Signal peptidase I from an Acidimicrobiia bacterium poses a problem of mixed chemistry: at this site, prolines and aromatic rings lie among charged side chains and exposed backbone. A nanobody must cover the nonpolar patches without stranding the polar groups beside them.

Target: MSRLRLFLTAVSATVVGFLARYVARFEAVDASMAPTIRAGDYLVATRLTGSSSRSVPPSTLVVFPHPTEADMLLVKRVVAVAGDTVGIHGGRLSVNQTALAQPWAQGALAGKGDWKLGKGQMFVLSDNRTVDTADSRTFGPIDTRSGVWRVRFRYWPISRIGAIGD

Starting nanobody: QVQLQESGGGLVQAGGSLRLSCAASGSTDDILGTGWYRQAPGKEREFVATIATYDTTYYADSVKGRFTISRDNAKNTVYLQMNSLKPEDTAVYYCAVVLLDLGLFLRLEKYWGQGTQVTVSS

Co-folded model of the target and the binder:
């Protein structure tokens, strides 16, 4: 039973990835999400529809075009969605005026600001704060209608196959 | 597959206005966003403004409040309204679109227009 499900899943992922712009494979190339996602990891992601970011679970990992360097793809973690407020002050992250625990984070949270998220928006942060990479602290919220894929699982390397997250 | 036709550049006095146009034709359904970039002589190309699908916009700090990017979906055309122009805005302005690459891995492709000269005299 489980081997048949694995086989059908692999065949389906290959066919959908080949035929559909909604399922894609992504190779991570930088360290902005280390150790959660390491350079050389191969990931499966599914495109978010343009209807709502509210269906995205907290802590979801997403792939999307850099808003101002549009030929660059970024992988980041969603910490807030449409309707939320985000505050960063004194190294602390708050969402809707409540401090958000960040067990995935490496390094101190730099920067400051306040953001109110509109329809279709997400606020995204790098897990690895010890490297100089851009996220919503730099470019603000991203829009799901501008091409956002939700990371589902890692399928390579073999030693780290499975769902992604802490 | 996508072709870009830029227009609207020229010579203008400081404080004046220009509207740049970028008309896209061909396979426009895969465009994720359209942007304007500029390159002054001896400098690297820099970001000016971008408009994503469903009209989310981003601006460089140097042009906020003076430039407005907009889209006419019926004409597949993106506009850059440039007001209160300064000599520092003198550059070649490039339109660019970003499309999905339908290859083995998720990748993006950027197409550039030929550029249009904007010259702001003092």
């Amino acid at each position: 039973m489980s081997r048949l499900r694995l086989f059908l899943t692999a065949v389906s992922a290959t066919v959908v990835g080949f035929l559909a712009r909604y399922v894609a494979r992504f190779e991570a190339v930088d360290a902005s999400m280390a150790p959660t996602i390491r350079a050389g990891d191969y990931l499966v992601a599914t495109r978010l529809t343009g209807s709502s970011s509210r269906s995205v679970p907290p802590s979801t990992l997403v792939v999307f075009p850099h808003p101002t360097e549009a030929d660059m793809l970024l992988v980041k973690r969603v910490v807030a969605v449409a309707g939320d407020t985000v505050g960063i002050h004194g190294g602390r992250l708050s969402v809707n005026q409540t401090a958000l625990a960040q067990p995935w984070a490496q390094g101190a949270l730099a920067g400051k600001g306040d953001w109110k998220l509109g329809k279709g928006q997400m606020f995204v942060l790098s897990d690895n704060r010890t490297v100089d990479t851009a996220d919503s602290r730099t470019f603000g919220p991203i829009d799901t209608r501008s091409g956002v894929w939700r990371v589902r699982f890692r399928y390579w390397p073999i030693s780290r196959i499975g769902a992604i997250g802490d | 597959q996508v072709q870009l036709q830029e227009s609207g550049g020229g010579l203008v006095q400081a404080g004046g206005s220009l509207r740049l146009s970028c008309a896209a034709s061909g396979s426009t359904d895969d465009i994720l966003g359209t942007g304007w970039y500029r390159q002054a002589p001896g400098k690297e190309r820099e970001f000016v403004a971008t408009i994503a699908t469903y009209d989310t916009t981003y601006y460089a700090d140097s042009v906020k409040g003076r430039f407005t990017i907009s889209r006419d979906n019926a004409k597949n055309t993106v506009y850059l309204q440039m007001n209160s122009l300064k000599p520092e805005d003198t550059a070649v302005y490039y339109c660019a679109v970003v499309l999905l690459d339908l290859g083995l891995f998720l990748r993006l492709e950027k197409y550039w227009g030929q550029g249009t000269q904007v010259t702001v005299s003092s």

All structures and outcomes here are computed predictions, and experiments might disagree. Numbering is sequential along each chain, with no antibody scheme. Each variant is built on the template, the best design so far.

## Variant 1: L100F

Q: Binder Leu100, in CDR3, rests against target Trp149. Would you say L100F pushes predicted affinity up or down?

A: Up, by a lot, and this becomes the template. Phe100 keeps Trp149 and adds target Arg47, Pro65 and Gly147, probably because its broad ring fills space that leucine leaves open.

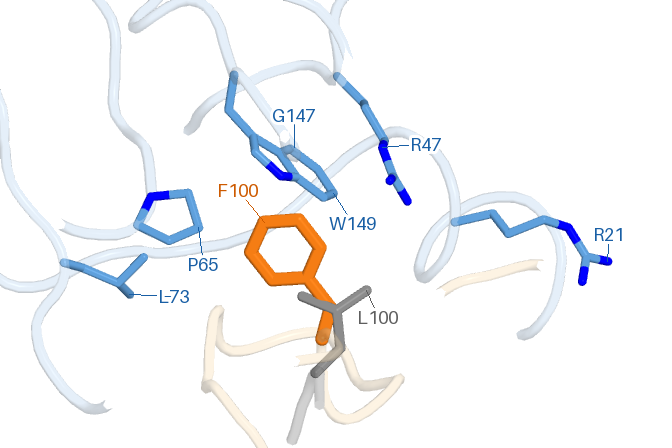
L100F, old side chain gray and new orange, with target Arg47, Pro65, Gly147 and Trp149 in blue. Dashes in these pictures mark polar contacts in a single prediction; some don't hold up in repeat predictions, and the text doesn't count them.

## Variant 2: A52F

Q: Binder Ala52, in CDR2, touches target Asp143. Is A52F predicted to bind more strongly or more weakly than the template?

A: More strongly, and it is kept. Phe52 covers target Pro65, Pro67 and Ser146, and binder Thr53 gains a backbone hydrogen bond to that serine. Aromatic rings pair well with prolines, which may outweigh contacts lost elsewhere.

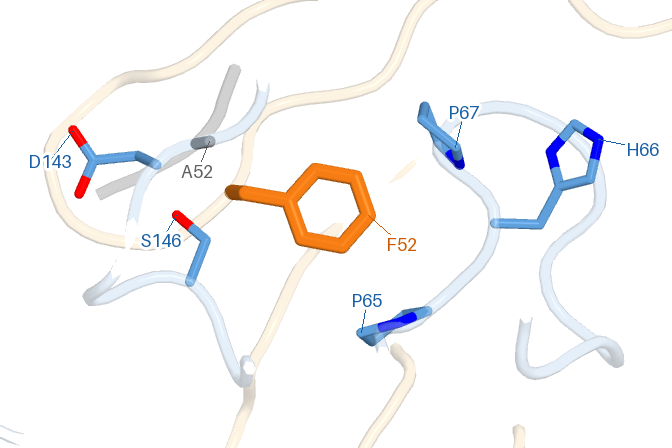
A52F with target Pro65, Pro67, Asp143 and Ser146.

## Variant 3: V98K

Q: Binder Val98, in CDR3, meets target Ala70. In the model, does V98K bind less well than the template?

A: Yes, less well. Lys98 keeps Ala70 and hydrogen-bonds to the backbone of target His66 and Glu69, but binder Thr53 loses its bond to target Ser146. The new bonds may not repay the cost of partly burying a charge.

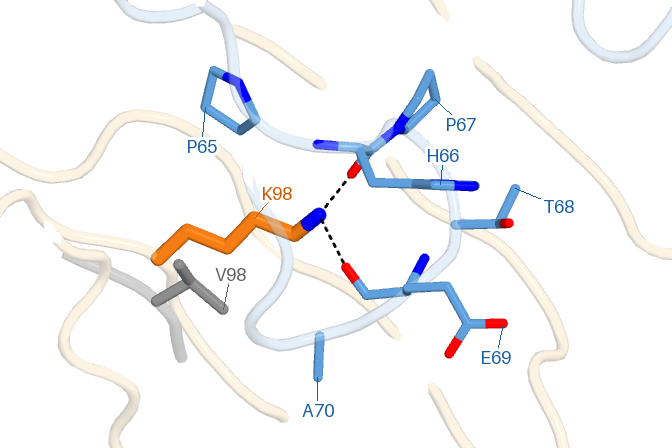
V98K with target His66, Glu69 and Ala70.

## Variant 4: Y54N

Q: Binder Tyr54, in CDR2, lies against target Arg145. Which way do you think Y54N moves computed affinity?

A: Down. Asn54 still touches Arg145 and hydrogen-bonds to target Asp143 and Ser146, while binder Thr53 loses its bond. A ring against arginine is plausibly worth more than polar bonds that compete with water.

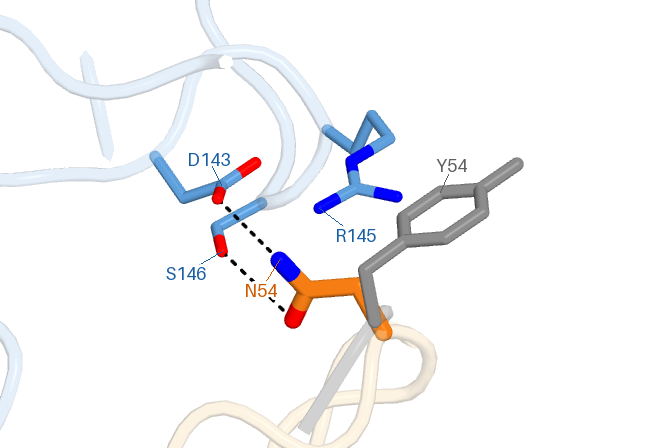
Y54N with target Asp143, Arg145 and Ser146.

## Variant 5: F105G

Q: Binder Phe105, in CDR3, covers target Arg25, Phe26, Glu27 and Tyr42. Is F105G a stronger or weaker predicted binder?

A: Weaker. Gly105 only grazes Arg25. Removing the ring uncovers these strand residues and probably loosens the loop.

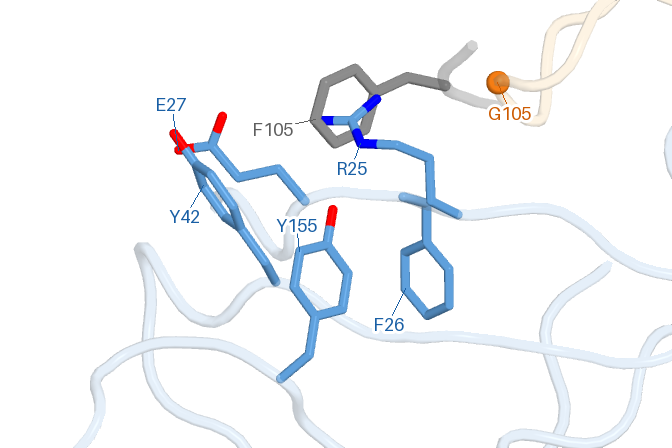
F105G with target Arg25, Phe26, Glu27 and Tyr42.

## Variant 6: F52Y, V98T, F100M

Q: Binder Phe52 covers the target prolines, Val98 meets target Ala70, and Phe100 spans the patch around target Trp149. Do F52Y, V98T and F100M together weaken modelled binding?

A: Yes, greatly. Tyr52 hydrogen-bonds to the backbone of target Pro67 but leaves Pro65, Thr98 makes no lasting contact, and Met100 retains only Pro65. Lost nonpolar coverage is a likely cause, though the blame cannot be apportioned.

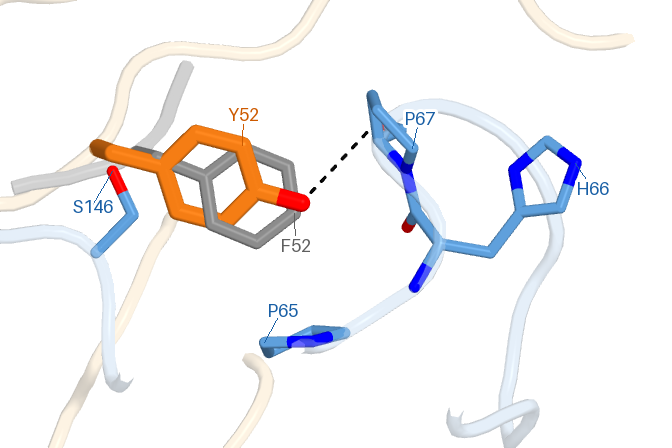
F52Y with target Pro65, Pro67 and Ser146.

## Variant 7: F52I

Q: Binder Phe52 touches target Pro65, Pro67 and Ser146. In your opinion, does F52I raise or lower predicted affinity?

A: It lowers it. Ile52 reaches only Ser146, and binder Thr53 loses its bond there. Hydrophobicity alone seems insufficient without the ring's reach.

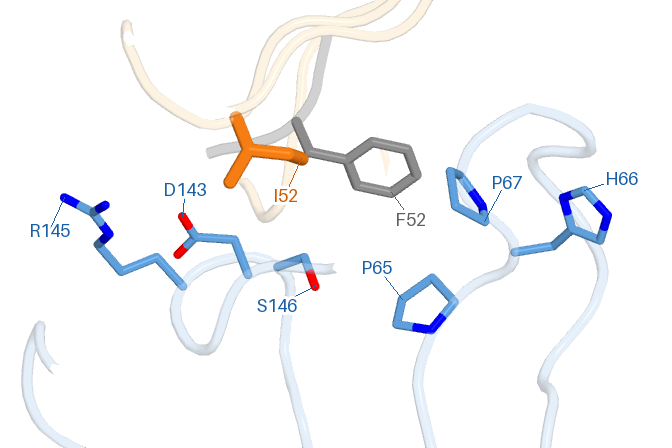
F52I with target Pro65, Pro67 and Ser146.

## Variant 8: D30T

Q: Binder Asp30, in CDR1, only brushes target Arg21 in this template. Is D30T expected to be a stronger or weaker binder?

A: Neither, about on par, so Asp30 stays. Thr30 finds no steady partner, suggesting that this contact contributes little.

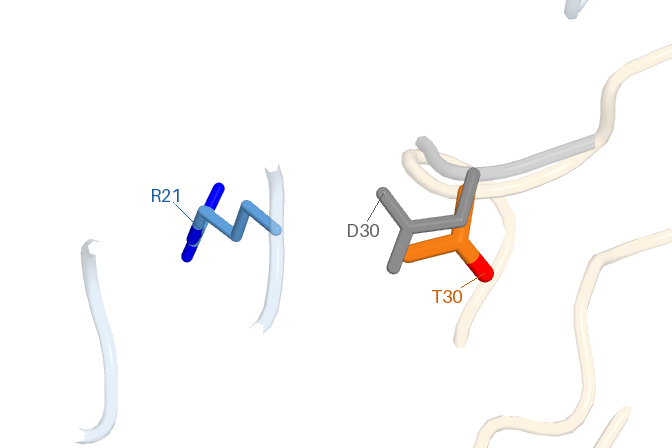
D30T with target Arg21.

## Variant 9: F100Y, L106R, L108Q

Q: In CDR3, binder Phe100 and Leu106 share target Trp149, Leu106 also meets target Ala24 and Leu73, and Leu108 touches target Pro65, Asp71, Met72 and Leu73. Is the F100Y, L106R, L108Q variant predicted to bind less well?

A: Yes, far less well. The nanobody cannot be placed reliably, so its contacts offer no explanation. Adding polar groups to a nonpolar cluster is a plausible cause, but no substitution is isolated.

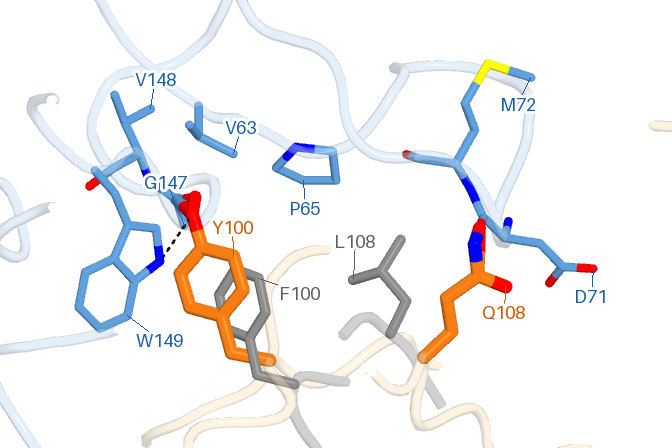
F100Y and L108Q with target Pro65, Asp71, Met72 and Trp149.

## Variant 10: L32P

Q: Binder Leu32, in CDR1, skims target Arg47, Pro65 and Gly147. Would you guess that L32P sends modelled affinity up or down?

A: Down. Pro32 contacts target Ser146, which loses its bond to binder Thr53. Proline's rigid backbone may disturb the neighbouring loops.

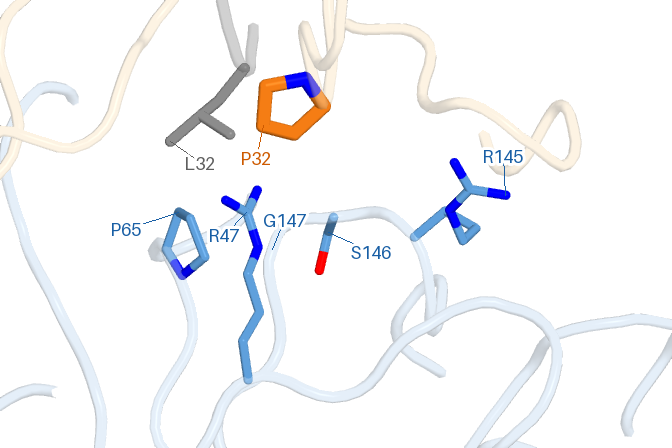
L32P with target Arg47, Pro65, Ser146 and Gly147.

## Variant 11: V98T

Q: Binder Val98 sits against target Ala70. Does V98T alone make a stronger or weaker binder in the model?

A: Weaker. Thr98 loses steady contact, and binder Thr50 and Thr53 lose their hydrogen bonds to target Pro67 and Ser146, respectively. Threonine is nearly valine's shape, so polarity is the likely problem, as with lysine.

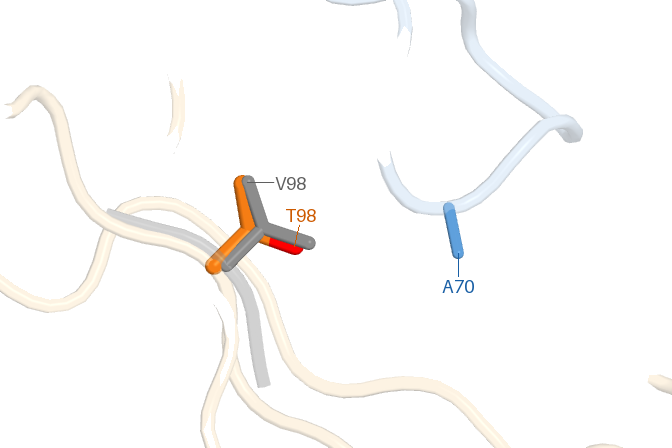
V98T with target Ala70.

## Variant 12: L102F, L104T, K110A

Q: In CDR3, binder Leu102 has no stable partner, Leu104 grazes target Arg25, and Lys110 touches target Ala70. Do L102F, L104T and K110A together reduce predicted binding?

A: No, they improve it, and all are carried forward. Phe102 reaches target Ala20, Arg21 and Trp149, and Thr104 makes a backbone hydrogen bond with Arg25. Ala110 only skims target Ala70 and Asp71, while binder Trp112 settles against Ala70. The added ring may well help, but no single substitution can claim the gain.

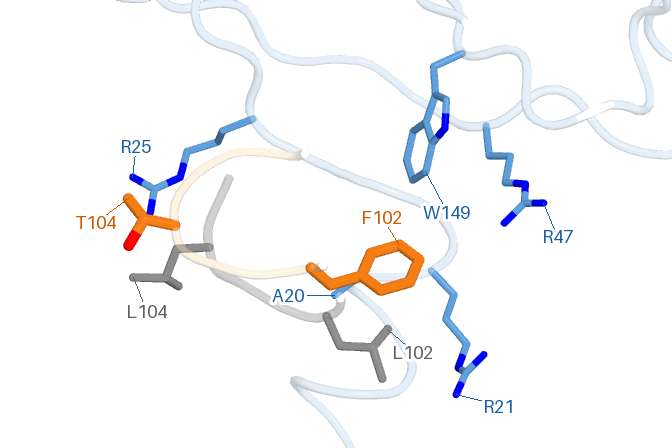
L102F and L104T with target Ala20, Arg21, Arg25 and Trp149.

## Variant 13: R107H

Q: Binder Arg107, in CDR3, forms a salt bridge with target Glu27. Do you think R107H pushes computed affinity up or down?

A: Neither direction, it seems, and the template stands. His107 loses the bridge and just brushes target Leu73. Water may compete well enough that the charge pair adds little.

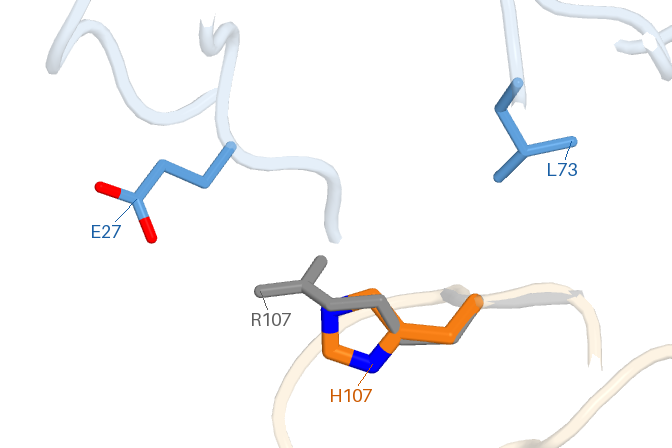
R107H with target Glu27 and Leu73.

## Variant 14: T104E

Q: Binder Thr104 has a backbone hydrogen bond with target Arg25. Is T104E predicted to strengthen or weaken binding?

A: Neither, so Thr104 stays. Glu104 forms a salt bridge with Arg25, apparently exchanging one polar interaction for another of similar worth.

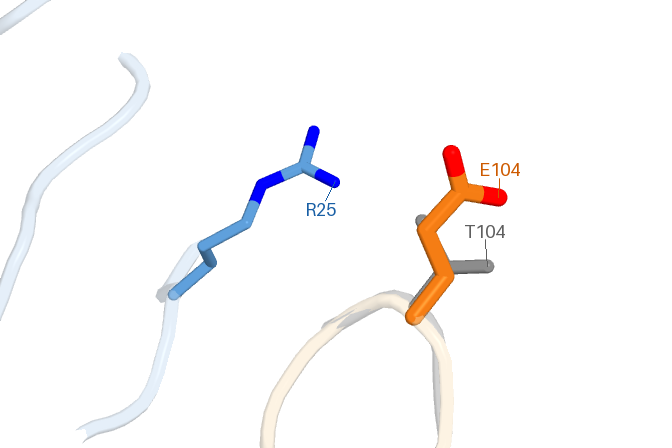
T104E with target Arg25.

## Variant 15: L32P, T50V, F105Q

Q: Binder Leu32 skims the target, Thr50 in CDR2 hydrogen-bonds to the backbone of target Pro67, and Phe105 covers the patch around target Phe26. Is the L32P, T50V, F105Q variant modelled to bind less well?

A: Yes, much less well. Pro32 meets target Ser146, Val50 cannot make threonine's hydrogen bond, and Gln105 scarcely reaches target Arg25. Binder Phe52 and Phe100 also lose contacts. Earlier results at positions 32 and 105 suggest that several losses accumulate.

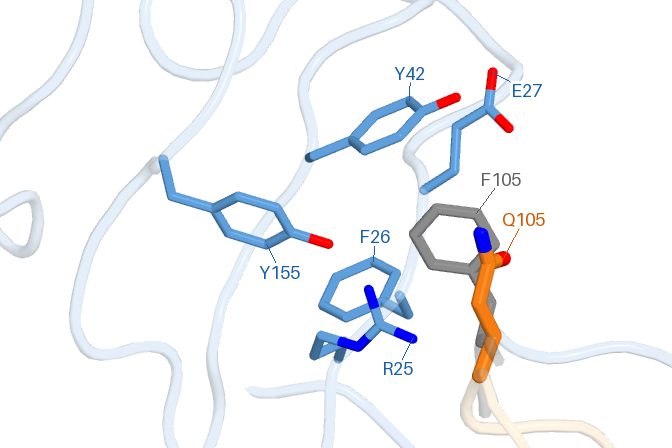
F105Q with target Arg25, Phe26, Glu27 and Tyr42.

## Variant 16: Y54N, Y58K, F102T

Q: Binder Tyr54 meets target Arg145, and Phe102 meets target Ala20, Arg21 and Trp149. Tyr58, in CDR2, touches target Pro67 and Phe139 and bonds to the Pro141 backbone. Where would you expect Y54N, Y58K and F102T to take predicted affinity?

A: Far down. Asn54 makes only glancing contacts, and Lys58 makes none that last. Thr102 bonds to the backbone of target Ala20 and touches Ala24 and Trp149. Binder Phe52 also leaves the prolines, so removing these rings together probably unseats CDR2.

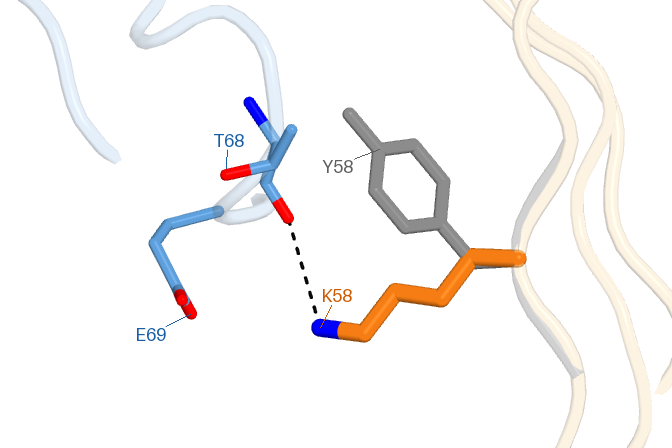
Y58K, with the old binder laid onto the new pose, near target Thr68 and Glu69.

## Variant 17: L108I

Q: Binder Leu108 nestles among target Pro65, Asp71, Met72 and Leu73. Is L108I a stronger or weaker predicted binder?

A: Neither, about on par, and Leu108 stays. Ile108 keeps the same partners, so this spot seems to accept either branching pattern.

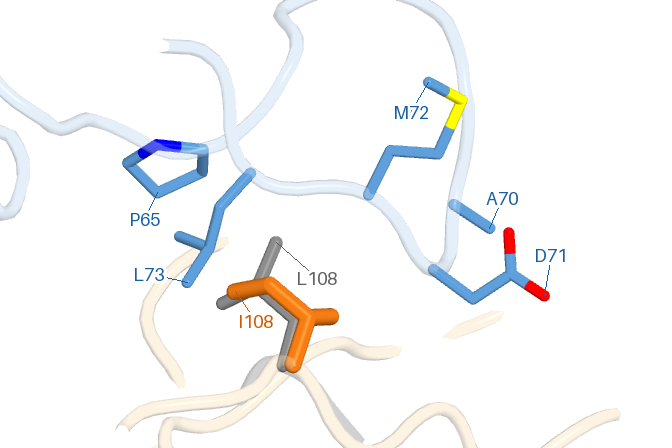
L108I with target Pro65, Asp71, Met72 and Leu73.

## What the target wants

The best design carries A52F, L100F, L102F, L104T and K110A, and is predicted to bind far better than the starting nanobody.

Final nanobody: QVQLQESGGGLVQAGGSLRLSCAASGSTDDILGTGWYRQAPGKEREFVATIFTYDTTYYADSVKGRFTISRDNAKNTVYLQMNSLKPEDTAVYYCAVVLFDFGTFLRLEAYWGQGTQVTVSS

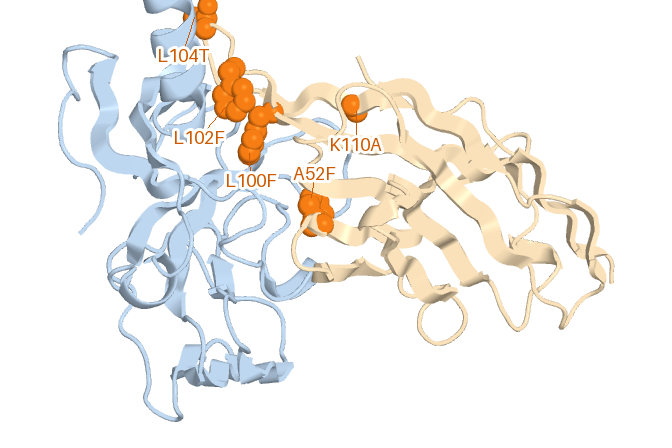
The final complex, target pale blue and binder pale orange, with side chains that differ from the start as orange spheres.

The predictions favor aromatic rings across the binder's CDR2 and CDR3: Phe100 beside target Trp149, Phe52 over target Pro65 and Pro67, Phe105 by target Phe26 and Tyr42, and Tyr54 against target Arg145. Binder position 98 does best with nonpolar valine. Support for binder Tyr58, Phe102 and Leu106 comes only from combined substitutions, while position 108 accepts leucine or isoleucine.

Charge at binder positions 30, 104 and 107 makes little predicted difference. The models disfavor replacing the rings with smaller or more flexible side chains, placing proline at position 32, and trading nonpolar contact for side-chain hydrogen bonds. Many poorer variants also lose the backbone bond between binder Thr53 and target Ser146, which may mark a well-seated CDR2 and seems worth preserving.